The site on this LysR family transcriptional regulator poses a mixed chemical problem. Its strands present leucine, valine and proline side chains, while charged residues and histidines lie among them and in the adjoining loops. A binder has to cover the greasy patches without leaving the polar groups stripped of water and short of partners.

The target sequence is: MEIPLCMRYRRCEIRACALVEPLAGEGLELGALYQPLAVVCWNDAGGRHEAPLLDPKHHVFRSDADAVRLSIALAKRFIDTKLAAAPMPAG

The binder is a nanobody, which starts as: QVQLVESGGGLVQAGGSLRLSCAASGFIFSILSVNWFRRAPGKEREFVAAISRSGGDTFYTDSVQGRFTISRDHAKNTVSLQMNSLRPEDTAVYYCAAVTYVNDRYRLYWGQGTRVTVSA

The two are predicted to dock like this:
């Protein structure tokens, strides 16, 4: 699914994708293989930002739904660890 | 639509250095980030480093932090990985990968890889 599934999480937009593995193509019995891509988008005083995130372990999946599920998890981890470490809310 | 060619691999002794390059051609305006991954013998590909288009934000896996430096050369449309203090566990085929965005679609392009061997 190269068209992203879009959702909001905290102050960010997550675009979660399952990209077809470009090295696949030998053996029709194998079918398509998918890898996760997440793009995290947010805005601040400096404008609009995008962070494209690949799976650090380069997992591939037979199910596009499983790749999308991992994409969402990667995006949430990035938001929680890299962006939400910004100033603590008052109170 | 984007082609990537890695170079700079070779054999080096532990403690030594290598500089890898990833040359991009084709529709390079679509590139959002360039990443380095590596595949050690008998293992799966793993992330090494990334550089964003938007201003040189860089990211590293923990095991290479402080030893490897990713950088861009805008004039040559290349991304480099300077690898210092090399260890035998850095032995792998190194691949560059580009994430692109065109016509509401994200795509991923891989180079063919360059081999790095670090001897004890």
């Amino acid at each position: 699914m190269e068209i992203p599934l879009c959702m909001r999480y905290r102050r960010c937009e997550i675009r979660a994708c399952a990209l077809v593995e470009p090295l696949a193509g030998e053996g029709l019995e194998l079918g398509a293989l998918y890898q996760p891509l997440a793009v995290v988008c947010w805005n601040d005083a400096g404008g609009r930002h995008e962070a494209p995130l690949l799976d650090p372990k380069h997992h591939v999946f037979r199910s596009d739904a499983d790749a999308v599920r991992l994409s969402i998890a990667l995006a949430k981890r990035f938001i929680d660890t890299k962006l939400a470490a910004a100033p603590m809310p008052a109170g | 639509q984007v082609q990537l060619v890695e170079s700079g691999g070779g054999l080096v002794q532990a403690g030594g250095s290598l500089r890898l390059s990833c040359a991009a051609s084709g529709f390079i305006f679509s590139i959002l980030s360039v990443n380095w991954f590596r595949r050690a013998p008998g293992k799966e590909r793993e992330f090494v480093a990334a550089i964003s288009r938007s201003g040189g934000d860089t990211f590293y896996t923990d095991s290479v932090q402080g030893r490897f430096t990713i950088s861009r050369d805008h004039a040559k449309n290349t991304v480099s990985l300077q690898m210092n203090s090399l260890r035998p566990e850095d032995t792998a085929v190194y691949y560059c990968a580009a994430v692109t965005y065109v016509n509401d679609r994200y795509r991923l392009y891989w180079g063919q890889g360059t081999r790095v061997t670090v001897s004890a």

Residues are numbered sequentially along each chain, not by an antibody scheme. Every structure and outcome here is computed, and none has been confirmed by experiment.

In the starting model, the binder's CDR3 lays Tyr106 against target Pro4, Arg15, Cys17, Leu37 and Val39, with a hydrogen bond to Arg15. Binder Leu32, Asn35, Val99 and Leu108 cover the patch around target Pro52 and Leu54. The framework joins in, with Phe37, Arg45, Phe47 and Trp110 between them reaching target Pro22, Leu54, Pro56 and His58.

If we introduce R105G, what we see is about the same predicted binding. Arg105 in CDR3 only grazes target Glu2, and glycine brushes Met1, Glu2 and Ile3. Binder Tyr106 picks up a backbone hydrogen bond with Glu2, but to no net benefit, so the starting design remains the running best.

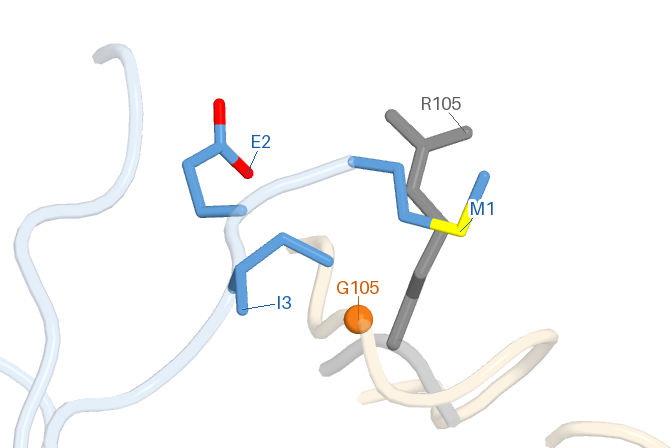
R105G beside target Met1, Glu2 and Ile3, with the old side chain gray, the new one orange and target residues blue. Dashes in these pictures mark polar contacts in a single prediction; the text goes by what most predictions agree on, which may be fewer bonds.

Y106W yields a binder predicted to grip the target less firmly than the running best. The mutant has no reliable pose to set against tyrosine's packing and hydrogen bond, so I can only suspect that the larger indole fits this patch awkwardly.

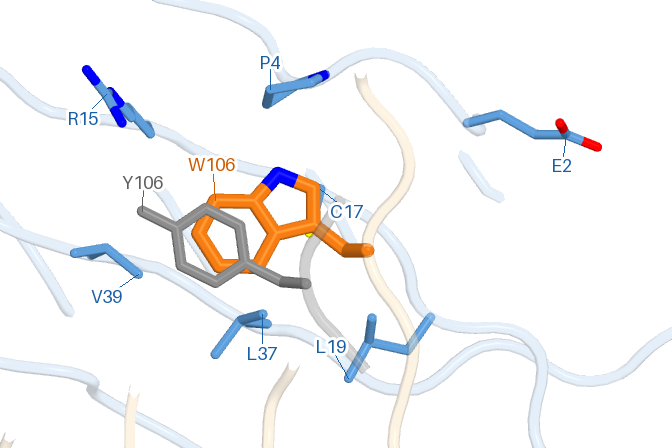
Y106W among target Glu2, Pro4, Arg15, Cys17, Leu19, Leu37 and Val39.

If I had to sum up the prediction for Y106S, it would be much worse. Serine keeps a hydroxyl but gives up the ring that lies across the target's strands. Its placement is uncertain, though the missing nonpolar surface is a likely cause.

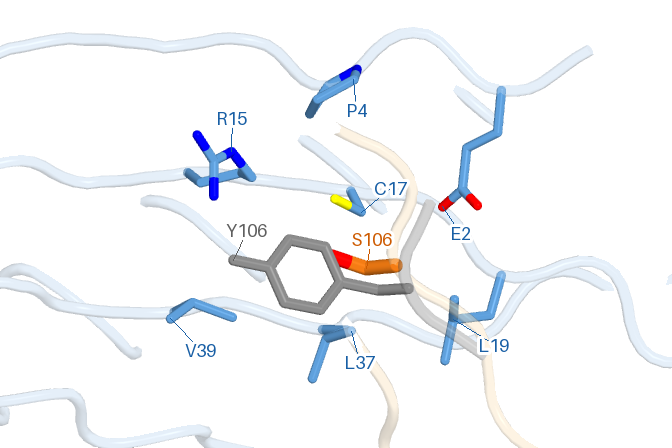
Y106S among target Glu2, Pro4, Arg15, Cys17, Leu19, Leu37 and Val39.

The computed affinity of R105G+L108F, set against the running best, comes out far behind. Since R105G alone is neutral, suspicion falls on binder position 108, where leucine rests on target Leu54. A rigid phenyl ring may be too bulky there, but the model cannot place this mutant well enough to show it.

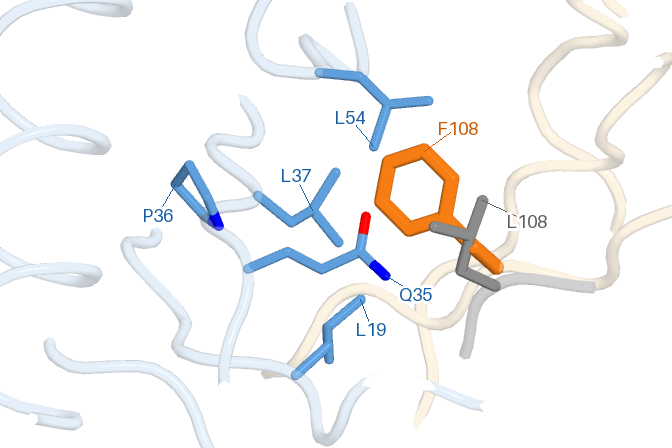
L108F laid onto the earlier design's pose, with target Leu19, Gln35, Pro36, Leu37 and Leu54.

In comparison to the running best, the binder carrying L32Y+R107D shows a large loss of predicted affinity. One substitution enlarges a CDR1 residue lying on target Pro52, and the other reverses the charge of a CDR3 residue that skims target Leu19. With no dependable structure and neither tested alone, I cannot divide the blame.

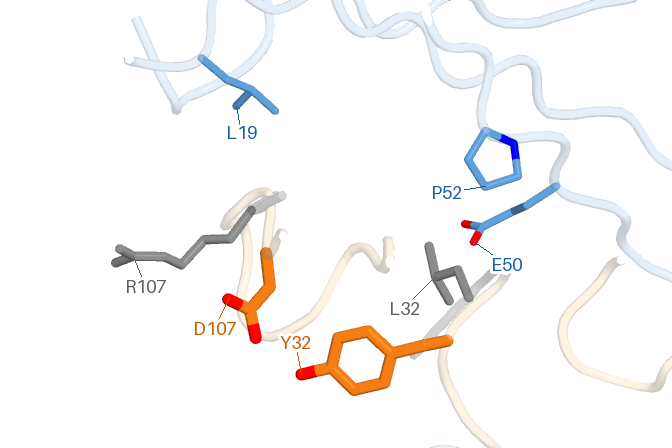
L32Y+R107D laid onto the earlier design's pose, with target Leu19, Glu50 and Pro52.

If we introduce D104W+Y106W, modelled binding becomes far looser. Binder Asp104 only just reaches target Pro4, and where the two tryptophans would sit is unresolved. The drop exceeds that of Y106W alone, which suggests that a second bulky ring in CDR3 adds to the trouble.

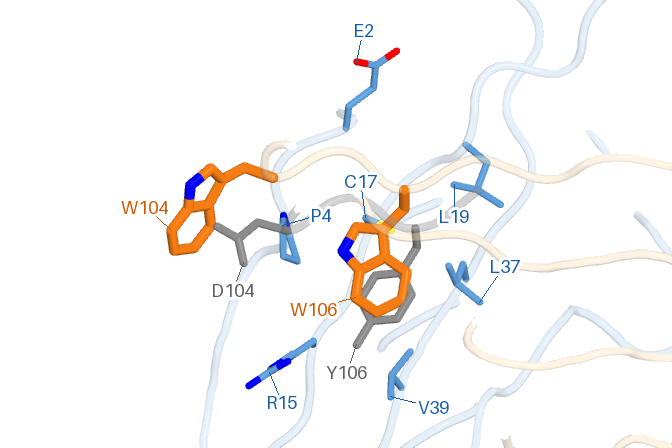
D104W+Y106W with target Glu2, Pro4, Arg15, Cys17, Leu19, Leu37 and Val39.

I28T+R53W yields a binder expected to grip more firmly, and it becomes the running best. Neither position 28 in CDR1 nor 53 in CDR2 keeps a stable contact with the target, before or after. Elsewhere, binder Trp110 gains a hydrogen bond to target Glu21, while Tyr106 stops packing against target Arg15 but keeps its hydrogen bond. The effect may be indirect, and the contacts do not say which substitution is responsible.

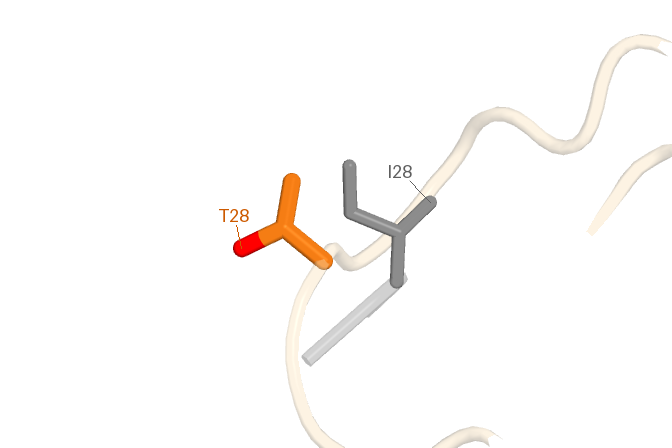
I28T, with no target residue close enough to be drawn.

Put briefly, the forecast for Y106M is far worse. Methionine is hydrophobic, but it is flexible and lacks the flat face that tyrosine presents to target Pro4, Cys17, Leu37 and Val39. No trustworthy pose emerges, so the need for that shape is an inference.

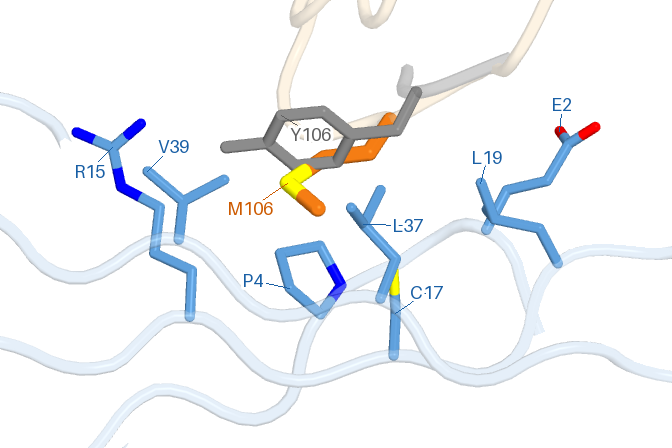
Y106M among target Glu2, Pro4, Arg15, Cys17, Leu19, Leu37 and Val39.

The predicted affinity of S52D+L108F comes out far behind that of the running best. Going in, binder Leu108 lies against target Pro22 and Gln35, and Ser52 in CDR2 lightly touches target Glu50 and Pro52. The mutant's geometry is uncertain. Aspartate could be repelled by Glu50, and L108F has now appeared in two poor pairs, so either could be at fault.

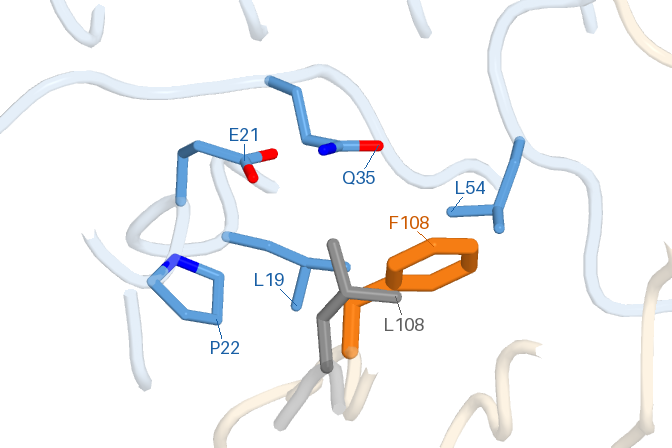
L108F laid onto the earlier design's pose, with target Leu19, Glu21, Pro22, Gln35 and Leu54.

Next to the running best, the binder carrying Y106Q shows a steep loss of computed affinity. Glutamine could in principle hydrogen bond to target Arg15 as tyrosine does, but the model finds no settled arrangement. A polar amide is probably a poor cover for the nonpolar residues nearby.

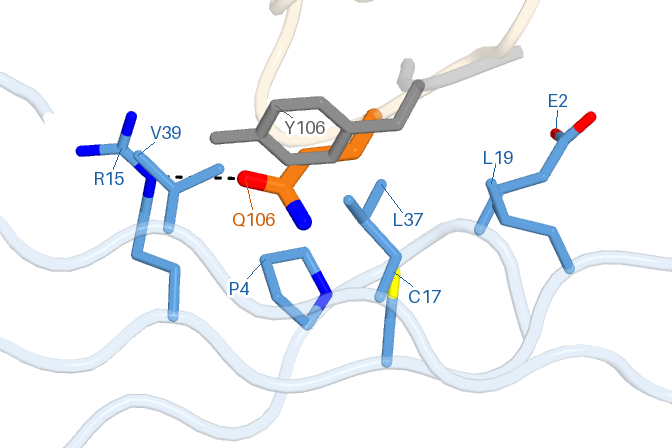
Y106Q among target Glu2, Pro4, Arg15, Cys17, Leu19, Leu37 and Val39.

If we introduce S52A+V102L, we see tighter predicted binding, and both substitutions are carried forward. Where the binder's serine only skirts target Glu50 and Pro52, alanine sits against Pro52, a sensible match of methyl group and nonpolar ring. Position 102 in CDR3 makes no lasting contact as valine or leucine. The visible change is at 52, but the gain belongs to the pair.

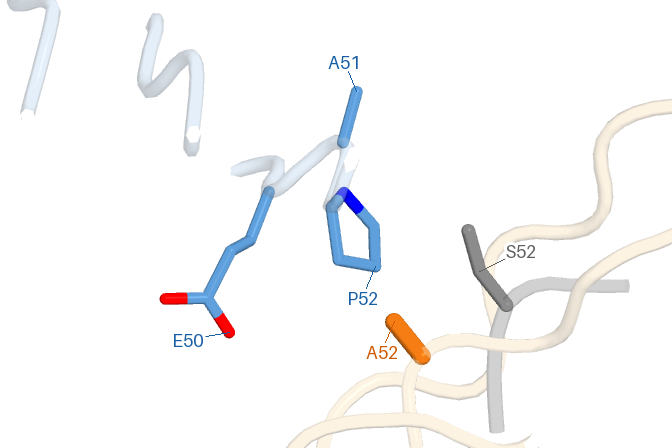
S52A beside target Glu50, Ala51 and Pro52.

N35M yields a binder modelled to hold the target far less firmly than the running best. Binder Asn35 touches target Leu54, and methionine reaches Pro52 as well. Its neighbors, however, lose their target partners: Leu32 leaves Pro52, Val99 leaves Leu54 and Leu108 leaves Pro22. The longer side chain seems to crowd a region that is already filled.

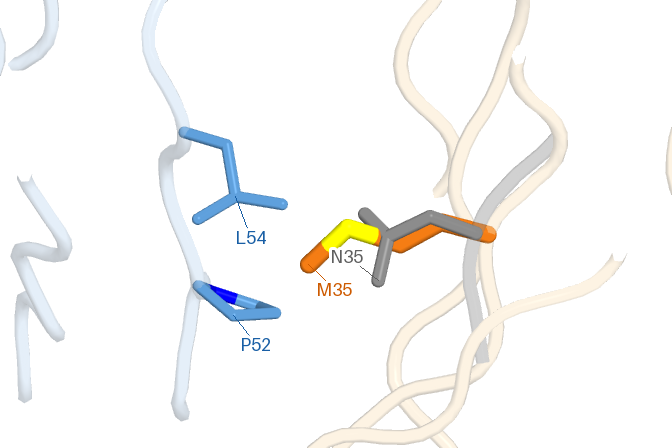
N35M beside target Pro52 and Leu54.

If I had to sum up the prediction for L32H in a word, it would be better. The binder's leucine lies on target Pro52, whereas histidine rests against Val39 and hydrogen bonds to Glu50. An imidazole can both pack and donate a hydrogen bond, which plausibly suits this border between greasy and acidic surface. Binder Arg105 also gains contact with target Ile3, while Val99 loses target Leu37. This mutant becomes the running best.

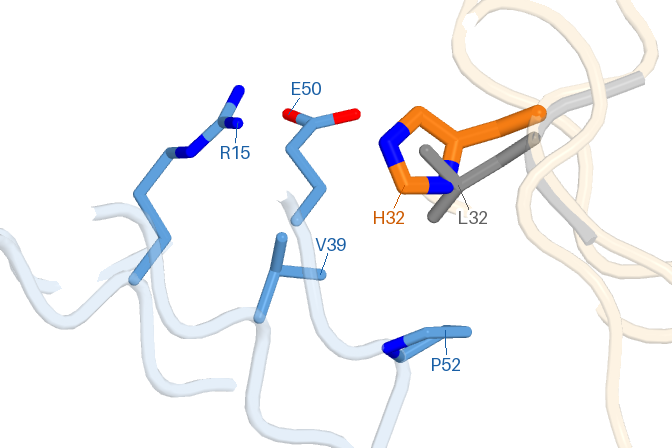
L32H with target Arg15, Val39, Glu50 and Pro52.

The expected affinity of D57M+R105G, set against the new running best, falls far behind. By now Asp57 in CDR2 lies against target His49 and hydrogen bonds both to it and to the backbone of Glu50. Methionine trades all this for contact with target Trp42. Glycine gives up Arg105's packing against target Glu2 and Ile3, and binder Arg107 loses its salt bridge to Glu2. R105G is neutral in the starting design, but here there is more to lose, so both substitutions may contribute.

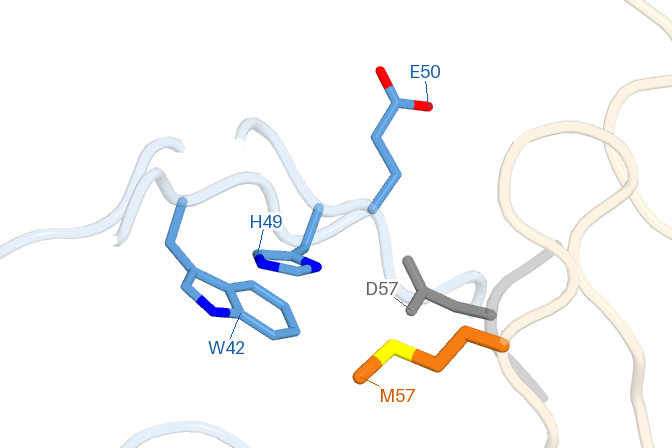
D57M with target Trp42, His49 and Glu50.

Compared with the running best, the binder carrying D57M+D104E shows a large loss of predicted affinity. Binder residue 104 stays at the fringe of target Glu2, Ile3 and Pro4 with either acid. Met57 again abandons target His49 and Glu50 for Trp42, and renewed packing of binder Ala52 against target Pro52 does not compensate. D57M is never tested alone, but the two pairs point to the aspartate's hydrogen bonds as the costly loss.

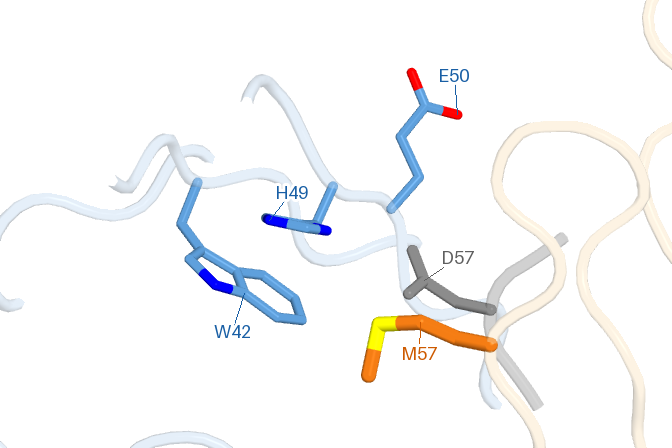
D57M in the D57M+D104E mutant, with target Trp42, His49 and Glu50.

If we introduce Y106L, computed binding is much looser. Leucine keeps the backbone hydrogen bond with target Glu2 and still meets Pro4 and Cys17, but loses Leu37, Val39 and the bond to Arg15. Farther off, binder Asp57 loses part of its hold on target His49 and Glu50, and Leu108 parts from target Gln35. Leucine appears too short to span the patch.

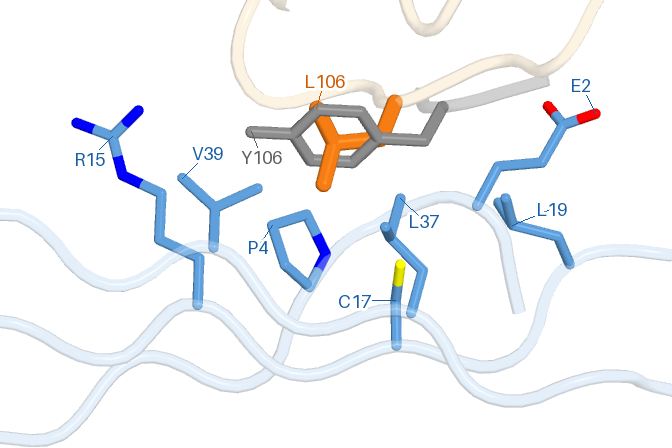
Y106L among target Glu2, Pro4, Arg15, Cys17, Leu19, Leu37 and Val39.

Y106F yields a binder predicted to grip about as firmly as the running best, which keeps its tyrosine. Phenylalanine covers target Pro4, Cys17, Leu37 and Val39, and leans on Arg15 instead of hydrogen bonding to it. The backbone bond with target Glu2 and binder Arg107's salt bridge to it also go, at no evident net cost. I infer that the ring matters much more than the hydroxyl.

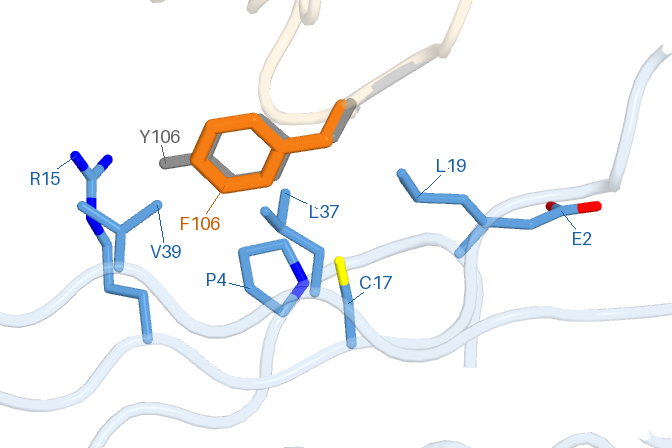
Y106F among target Glu2, Pro4, Arg15, Cys17, Leu19, Leu37 and Val39.

The best design overall carries I28T+L32H+S52A+R53W+V102L. It is predicted to bind far better than the start, and its interface is modelled with confidence.

Its sequence is: QVQLVESGGGLVQAGGSLRLSCAASGFTFSIHSVNWFRRAPGKEREFVAAIAWSGGDTFYTDSVQGRFTISRDHAKNTVSLQMNSLRPEDTAVYYCAAVTYLNDRYRLYWGQGTRVTVSA

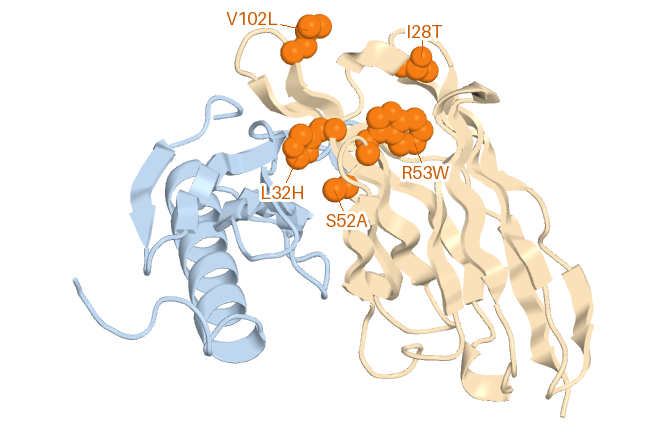
The final complex, with the target pale blue, the binder pale orange and the side chains that differ from the start as orange spheres.

What the predictions favor most clearly is a six-membered aromatic ring at binder position 106, spanning target Pro4, Cys17, Leu37 and Val39. Tyrosine and phenylalanine both serve, tryptophan does worse, and serine, methionine, glutamine and leucine do far worse. Around target His49 and Glu50 they favor hydrogen bonding partners: histidine at binder position 32 and, judging from paired substitutions, aspartate at 57. Small side chains suit the surface at target Pro52 and Leu54, with asparagine preferred to methionine at binder position 35, and alanine at 52 favored in company with V102L. I28T+R53W is also worth keeping, though its benefit is unexplained.

The final model uses further contacts that no substitution probes. Binder Phe59 covers target Glu50, Ala51, Pro52 and Phe78, while in the framework Glu46 pairs with target Lys57, Phe47 meets Pro56, and Trp110 engages Glu21, Pro22, Leu23 and His58. The predictions argue for keeping leucine at binder position 108 rather than phenylalanine, and against L32Y+R107D, although that evidence comes from pairs. More generally, they discourage adding bulk where the interface is already filled, or trading a matched polar contact for a greasy one.